Designing a minibinder against a bacterial VOC domain-containing protein

A phenylalanine on one of the target's β-strands is the landmark of this site, with methionine, valine and isoleucine side chains nearby and polar loops around the edge. The target is a bacterial VOC domain-containing protein, and the binder has 63 residues.

Target sequence: MILEQPEVGTGECHQEHSVIKGFQGIIISTDDLTRLLPFYKDTLGLGTQMESNGFVVLGGGQIALGLHSQVRGKSRDPNRVIVNLNVDDCQAEYERLSGMGVEFIRKPSKEAPDLKIATFLDPDGNTLQLFEWV

Starting binder: RELTATENEGVFRGRINGAAVTVVLERRDGVIDAKIYASAPVSEAELDQFQWEAFREFARANQ

The predicted pose of the binder on its target:
Amino acid sequence: MILEQPEVGTGECHQEHSVIKGFQGIIISTDDLTRLLPFYKDTLGLGTQMESNGFVVLGGGQIALGLHSQVRGKSRDPNRVIVNLNVDDCQAEYERLSGMGVEFIRKPSKEAPDLKIATFLDPDGNTLQLFEWV
Amino acid sequence: RELTATENEGVFRGRINGAAVTVVLERRDGVIDAKIYASAPVSEAELDQFQWEAFREFARANQ
Repeated sequence: MILEQPEVGTGECHQEHSVIKGFQGIIISTDDLTRLLPFYKDTLGLGTQMESNGFVVLGGGQIALGLHSQVRGKSRDPNRVIVNLNVDDCQAEYERLSGMGVEFIRKPSKEAPDLKIATFLDPDGNTLQLFEWV
Repeated sequence: RELTATENEGVFRGRINGAAVTVVLERRDGVIDAKIYASAPVSEAELDQFQWEAFREFARANQ
């Protein structure tokens, strides 16, 4: 049995109000897709779902890379948005990525009793983290 | 917004601020290749969101 909630609000006269229904994903903007795409696709190994000229959907559909002419060069404030990626083994993934030359600014360490993290940069200097829930 | 699709090909059409926008999609080896066309200038951010919507609708239609 599938239960669906009615969309009708009480007392509405003209139209139904919408609410935020969930998280679609993020667009990481760059001025050079040839710099970012190999990193996300090949180095991180995030599966690619859709490719077009100037836009790529990857990571199961929740991360996109966008070529945007108003963006220039490296991130000016890499800690404004931090992308967290789930992994099964933070230490093993750190060693793999570090061995491929990925720049880590925080080596694997416990952030909480049930959480190990490591922090790294993409080629544009955007901040990402490996998240292992233990 | 309107998707016309078979298993491996799709055309997603709509309008952004009066411009007609079309995404042509082709499924190859588990990856969707897409091309986007607009009848008039549309911001890059709006084209990105339109392509993302086209992807989600095309992927959903084949489940």

All structures and outcomes here are computed, and none has been checked by experiment.

At the start, the binder's fourth strand pairs with the target through backbone hydrogen bonds from Ile32 and Ala34. Its helix lays Glu44, Asp48, Gln51, Trp52 and Phe55 across the site. The landmark phenylalanine is also numbered 55, so watch which chain is meant. Each mutant is compared with the template, the best design up to that point, and mutations are always in the binder.

Where Asp33 to Phe and Glu44 to Arg are made together, predicted affinity slips. Phe33, on the strand, rests against target Glu51, which the aspartate only grazed. On the helix, Glu44 hydrogen-bonded to both the side chain and backbone of target Ser69; arginine bonds to the backbone of target Leu67 instead. Binder Asp48 also loses target His68. These polar losses may outweigh the gains, and the template stays.

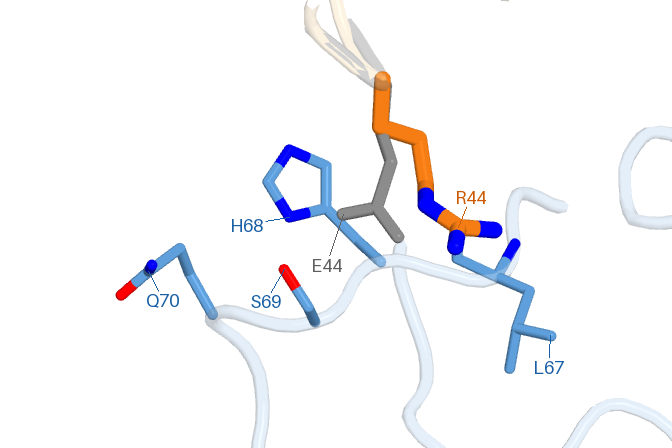
Glu44 to Arg beside target Leu67, His68 and Ser69, with the old side chain gray, the new one orange and target residues blue. Here and below, any dashes link polar atoms that lie close in one sampled model; only those that persist from model to model count as bonds in the text.

The model suggests that Asp33 to Phe with Arg56 to Lys leaves affinity about where it was. Phe33 again meets target Glu51, while lysine, like arginine, only brushes target Gln24. Neither mutation is kept. Since Phe33 seems harmless here, Arg44 is the likelier cause of the previous decline.

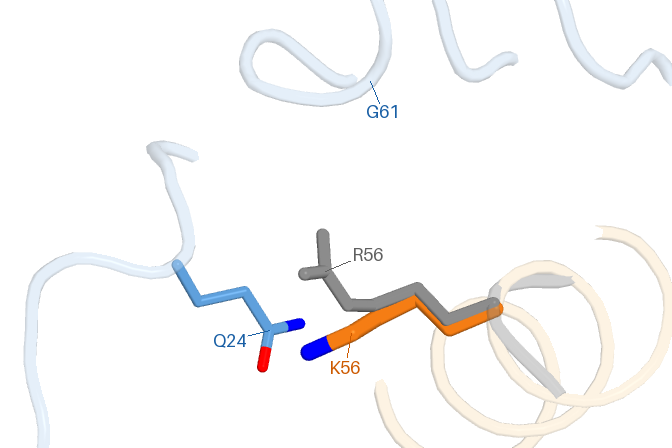
Arg56 to Lys near target Gln24 and Gly61.

Ile32 to Met with Ala34 to Gln renders the binder far less sticky in the prediction, and no reliable bound arrangement emerges. In the template, both positions lean on target Met50 while their backbones pair with target Gln49 and Glu51. Longer, more flexible side chains may disturb that close fit, though either mutation could be responsible.

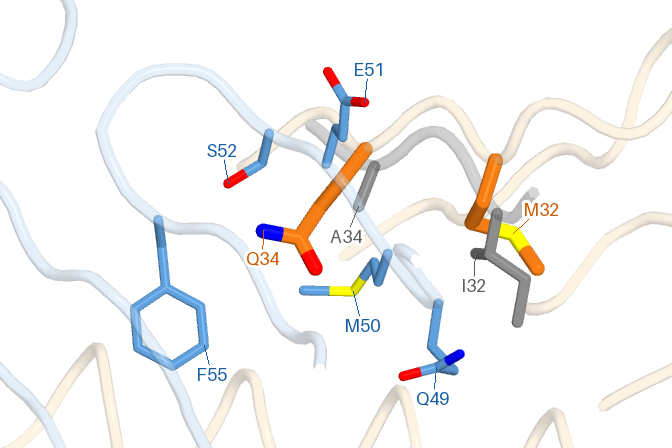
Ile32 to Met and Ala34 to Gln, laid onto the template's pose near target Gln49, Met50 and Glu51.

The mutant with Asp48 to Asn and Arg56 to Gln is a keeper, predicted to bind better. Asn48 stays against target Phe55 but trades the hydrogen bond to target His68 for one to the backbone of Leu67. An amide can donate to a backbone carbonyl, which a charged aspartate cannot. Further along the helix, Gln56 touches and hydrogen-bonds to target Gln24. Binder Phe55 gains contact with target Gly61 as binder Trp52 loses its bond there. Either amide may drive the gain, and both enter the template.

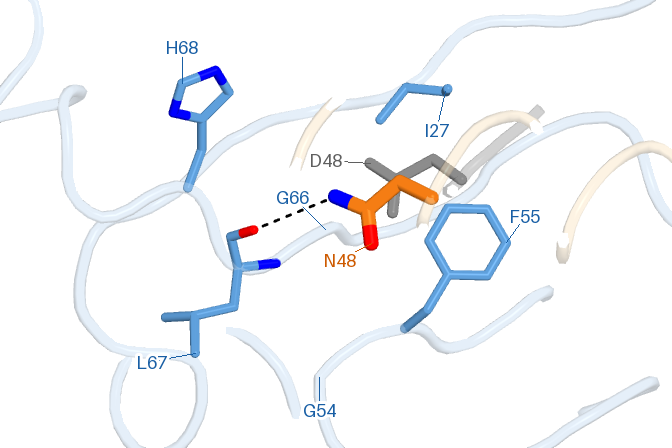
Asp48 to Asn among target Phe55, Leu67 and His68.

Where Ala34 to Val and Asn48 to Thr are combined, predicted affinity falls sharply, and the binder cannot be placed with confidence. Ala34 sat against target Met50, with backbone bonds to target Glu51 and Ser52. Valine may crowd that spot, and threonine may be too short to reach target Leu67 as asparagine did. The template is unchanged.

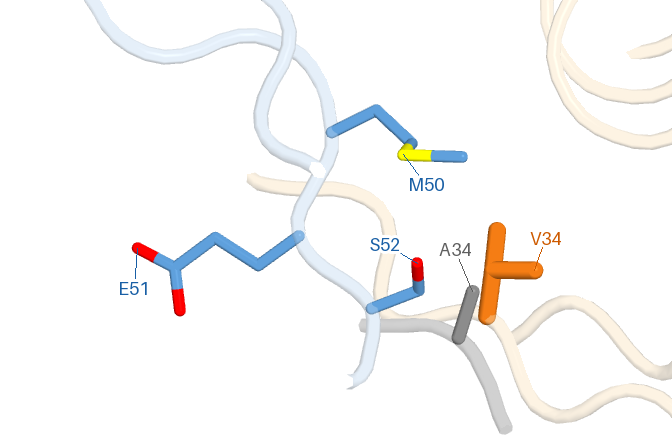
Ala34 to Val beside target Met50, Glu51 and Ser52.

The model suggests that Asn48 to Val with Trp52 to Met leaves affinity much lower, with no dependable pose. Valine has no side-chain group to bond to target Leu67. Trp52 covered a broad patch including target Gly25, Phe55, Val57 and Ala64, and a flexible methionine probably replaces that flat ring poorly. The two costs cannot be separated.

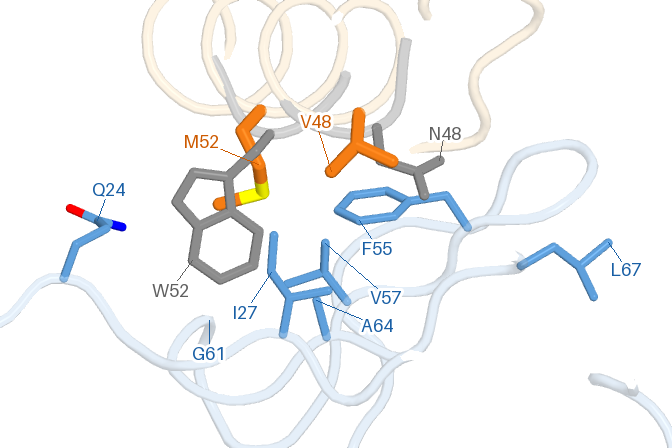
Trp52 to Met and Asn48 to Val near target Ile27, Phe55, Val57 and Leu67.

Ile32 to Met with Asn48 to Thr makes the binder far less sticky by computation, again without a trustworthy complex. The pair replaces a strand-favoring residue on target Met50 and removes the amide that reached target Leu67. Both mutations have appeared in poor mutants before, but never alone, so each remains only a suspect.

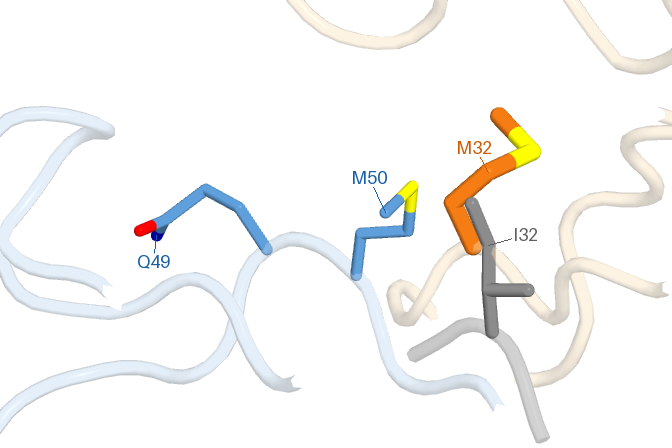
Ile32 to Met beside target Gln49 and Met50.

The mutant with Ile32 to Thr and Phe55 to Lys is one to drop, predicted to bind far worse and lacking a convincing pose. Binder Ile32 and Phe55 both covered target Met50, and the ring also reached target Gln49, Val57 and Gly61. A hydroxyl and a positive charge are probably poor partners for this largely nonpolar patch.

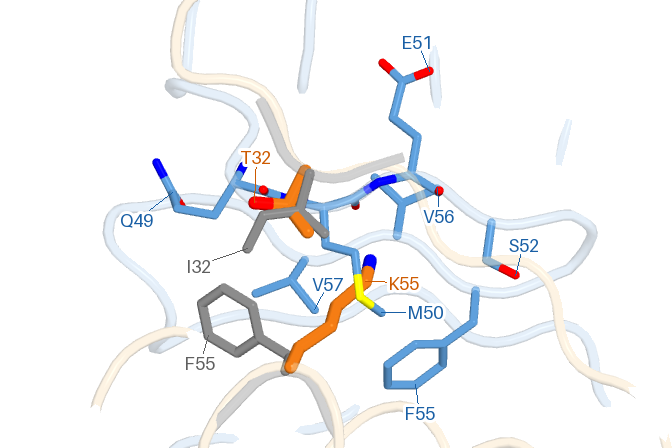
Phe55 to Lys and Ile32 to Thr, laid onto the template's pose near target Gln49, Met50 and Val57.

Where Glu44 to Asp is made, predicted affinity is essentially preserved. The shorter acid keeps the hydrogen bonds to target Ser69 and the contact with His68, giving up only its packing against the serine. The carboxylate seems to matter more than the length of its arm. The template retains glutamate.

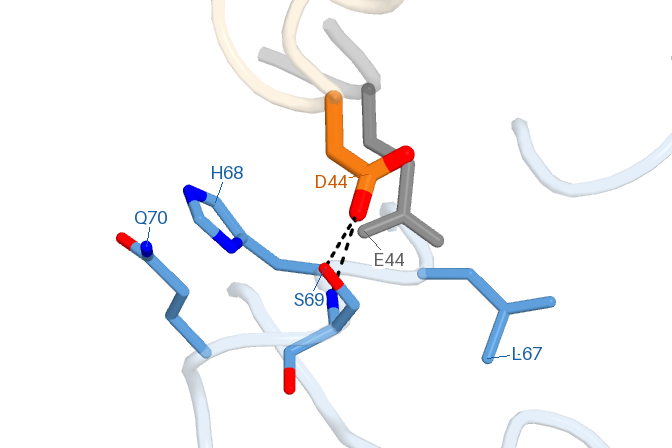
Glu44 to Asp beside target His68, Ser69 and Gln70.

The model suggests that Gly30 to Trp leaves affinity lower than before. This loop glycine had no consistent target contact, and tryptophan only skims target Thr48, although binder Val31 now meets Thr48 and Met50. The contacts do not explain the decline; perhaps the loop needs glycine's flexibility. Gly30 stays.

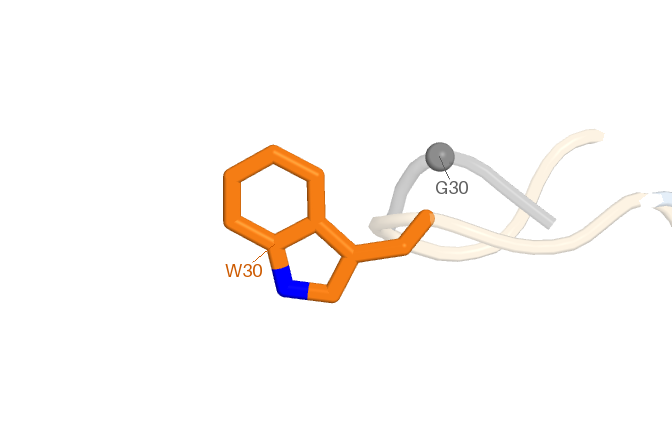
Gly30 to Trp, with no target residue close enough to be drawn.

Glu44 to Tyr with Asn48 to Trp renders the modelled binder much less sticky. Tyr44 rests on target Leu67 and abandons the bonds to Ser69. Trp48 spreads over target Ile27, Phe55, Gly66, Leu67 and His68, but loses the backbone bond to Leu67. Binder Ala34, Phe55 and Gln56 also shed contacts, suggesting that the added bulk shifts the whole binder.

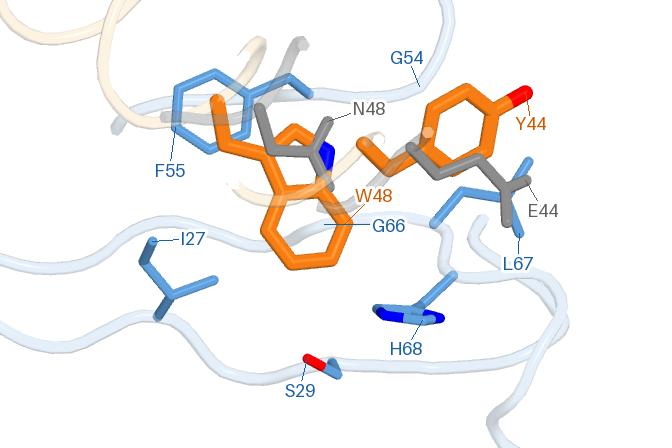
Asn48 to Trp and Glu44 to Tyr near target Ile27, Phe55, Leu67 and His68.

The Ala59 to Arg mutant is worth keeping, with better predicted binding. Alanine, late in the helix, made no lasting contact with the target. Arginine is long enough to hydrogen-bond to the backbone of target Gly60, apparently extending the interface at no cost to existing contacts. As a lone mutation it earns the credit, and it joins the template.

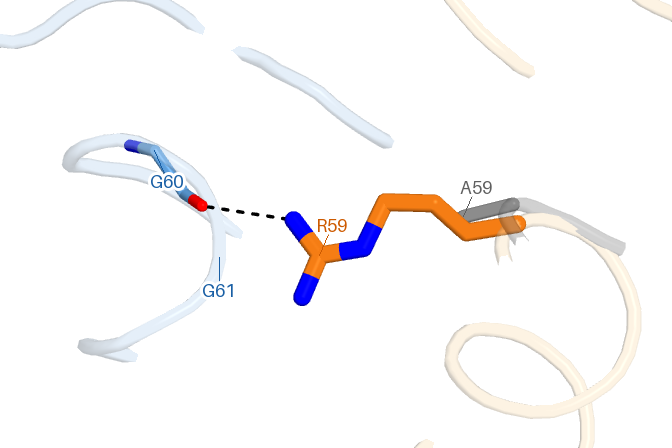
Ala59 to Arg near target Gly60 and Gly61.

Where binder Phe55 to Ala is made, predicted affinity plunges and no credible pose remains. A methyl group cannot span target Gln49, Met50, Val57 and Gly61 as the ring did. This single mutation marks the phenylalanine as a likely anchor, and its loss could be enough to explain the earlier lysine mutant too.

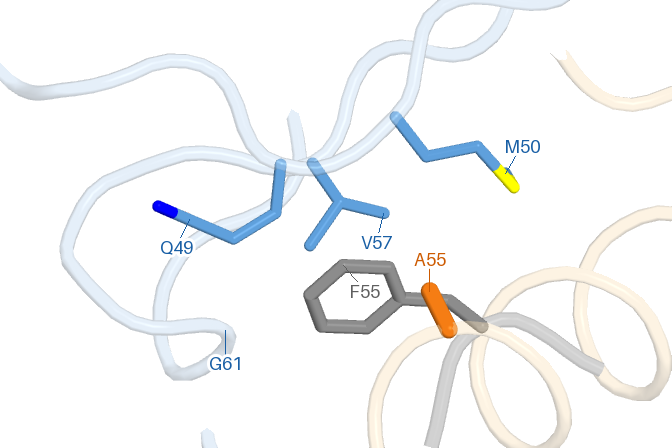
Binder Phe55 to Ala beside target Gln49, Met50, Val57 and Gly61.

The model suggests that Asn48 to Trp alone leaves affinity lower than the template's. The ring again covers the target from Ile27 to His68, and binder Val31 and Trp52 pick up contacts. However, the bond to target Leu67 disappears, and binder Gln56 no longer lies against target Gln24. Wider contact seemingly cannot repay those losses, so Asn48 stays. The steeper fall alongside Tyr44 hints that tyrosine added its own cost, though the templates differ.

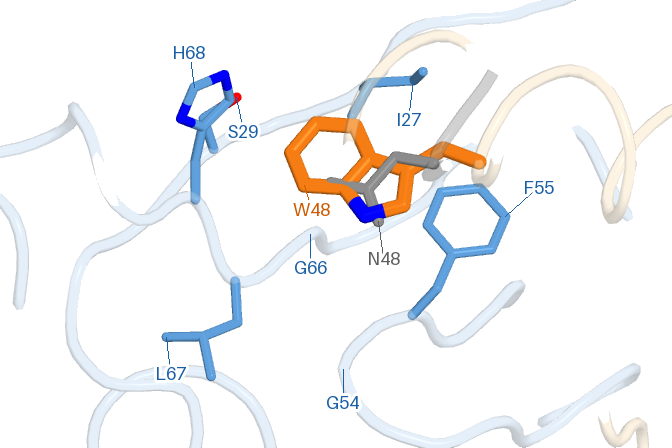
Asn48 to Trp among target Ile27, Phe55, Gly66, Leu67 and His68.

Gln51 to Ser with Trp52 to Ile leaves the binder far less sticky in the model, with no secure placement. Gln51 bonded to target Ser52 and lay on target Phe55, next to the broad footprint of binder Trp52. Shrinking both probably leaves the target's ring poorly covered, and branched isoleucine is also less suited to a helix.

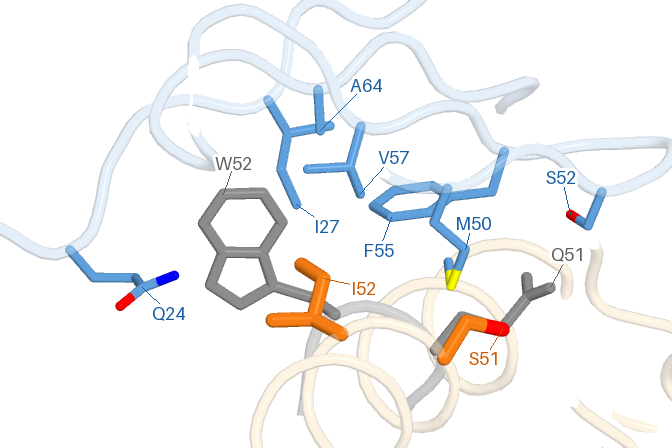
Trp52 to Ile and Gln51 to Ser near target Ile27, Ser52, Phe55 and Val57.

The mutant with Ile32 to Leu and Phe55 to Met is one to discard, predicted to bind far worse. Leu32 keeps the strand pairing and the contact with target Met50. Binder Met55 still meets target Gln49, Met50 and Val57, but misses Gly61. Despite some gains at binder Val31 and Trp52, Asn48 loses its bond to target Leu67, and binder Gln51 and Gln56 lose packing. The helix may sit less well without its rigid ring, though leucine could share the blame.

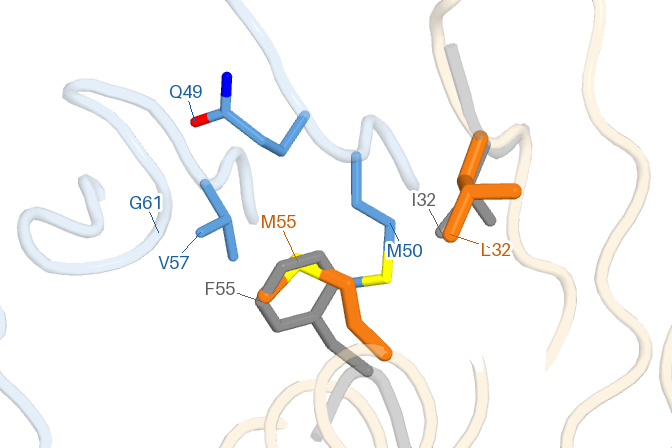
Phe55 to Met and Ile32 to Leu beside target Gln49, Met50, Val57 and Gly61.

Where Gln51 to Leu and Trp52 to Phe are combined, predicted affinity climbs. Leu51 gives up the hydrogen bond to target Ser52 but packs against it, target Phe55 and, newly, Met50. Phe52 releases target Gln24 and Gln62 while keeping Gly25, Ile27, Phe55, Val57 and Ala64. Together they plausibly form a snugger nonpolar cover for the target's phenylalanine. Neither is tested alone, and both enter the template.

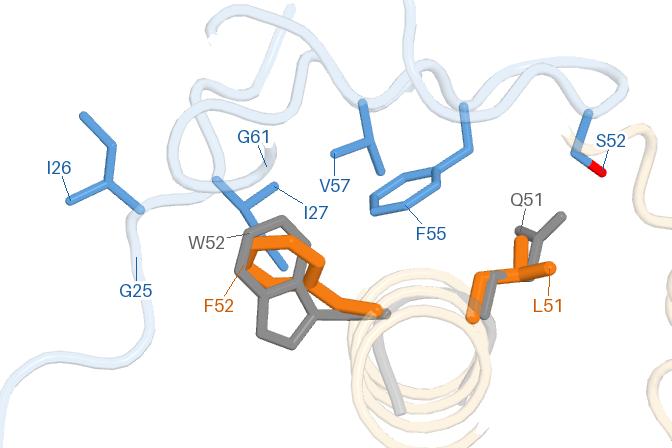
Trp52 to Phe and Gln51 to Leu near target Gly25, Ile27, Ser52, Phe55 and Val57.

That template is the best design overall. It carries Asp48 to Asn, Gln51 to Leu, Trp52 to Phe, Arg56 to Gln and Ala59 to Arg, all on the helix. Its interface is modelled with confidence, and it is predicted to bind far better than the starting binder.

Final binder: RELTATENEGVFRGRINGAAVTVVLERRDGVIDAKIYASAPVSEAELNQFLFEAFQEFRRANQ

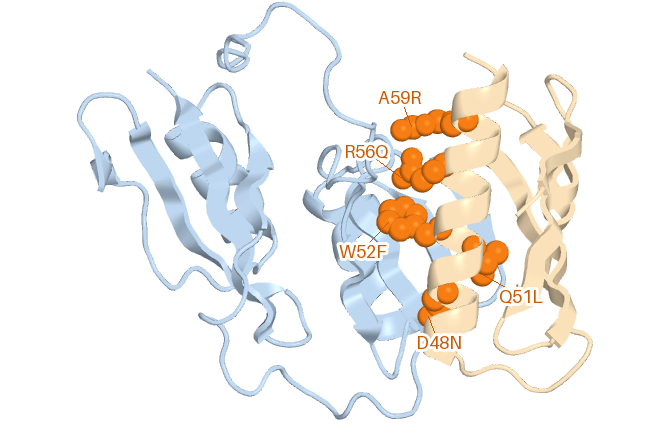
The whole final complex, with the target pale blue, the binder pale orange and side chains that differ from the start as orange spheres.

For this target, the predictions favor a paired strand beside a nonpolar helix face. On the strand, binder Ile32 and Ala34 hold target Gln49 to Ser52; every mutant that changes either fares badly, though always with a second mutation present. On the helix, the clearest need is Phe55 over target Met50 and Val57, with Leu51 and an aromatic residue at 52 covering the target's own Phe55.

Around that core, the predictions favor polar side chains in the binder: an acid at 44 for target Ser69, asparagine at 48 for the Leu67 backbone, glutamine at 56 near Gln24 and Gly61, and arginine at 59 for the Gly60 backbone. They argue against replacing the rings at 52 and 55 with nonaromatic side chains, putting tryptophan at loop position 30, and trading the hydrogen bonds at 44 and 48 for bulk.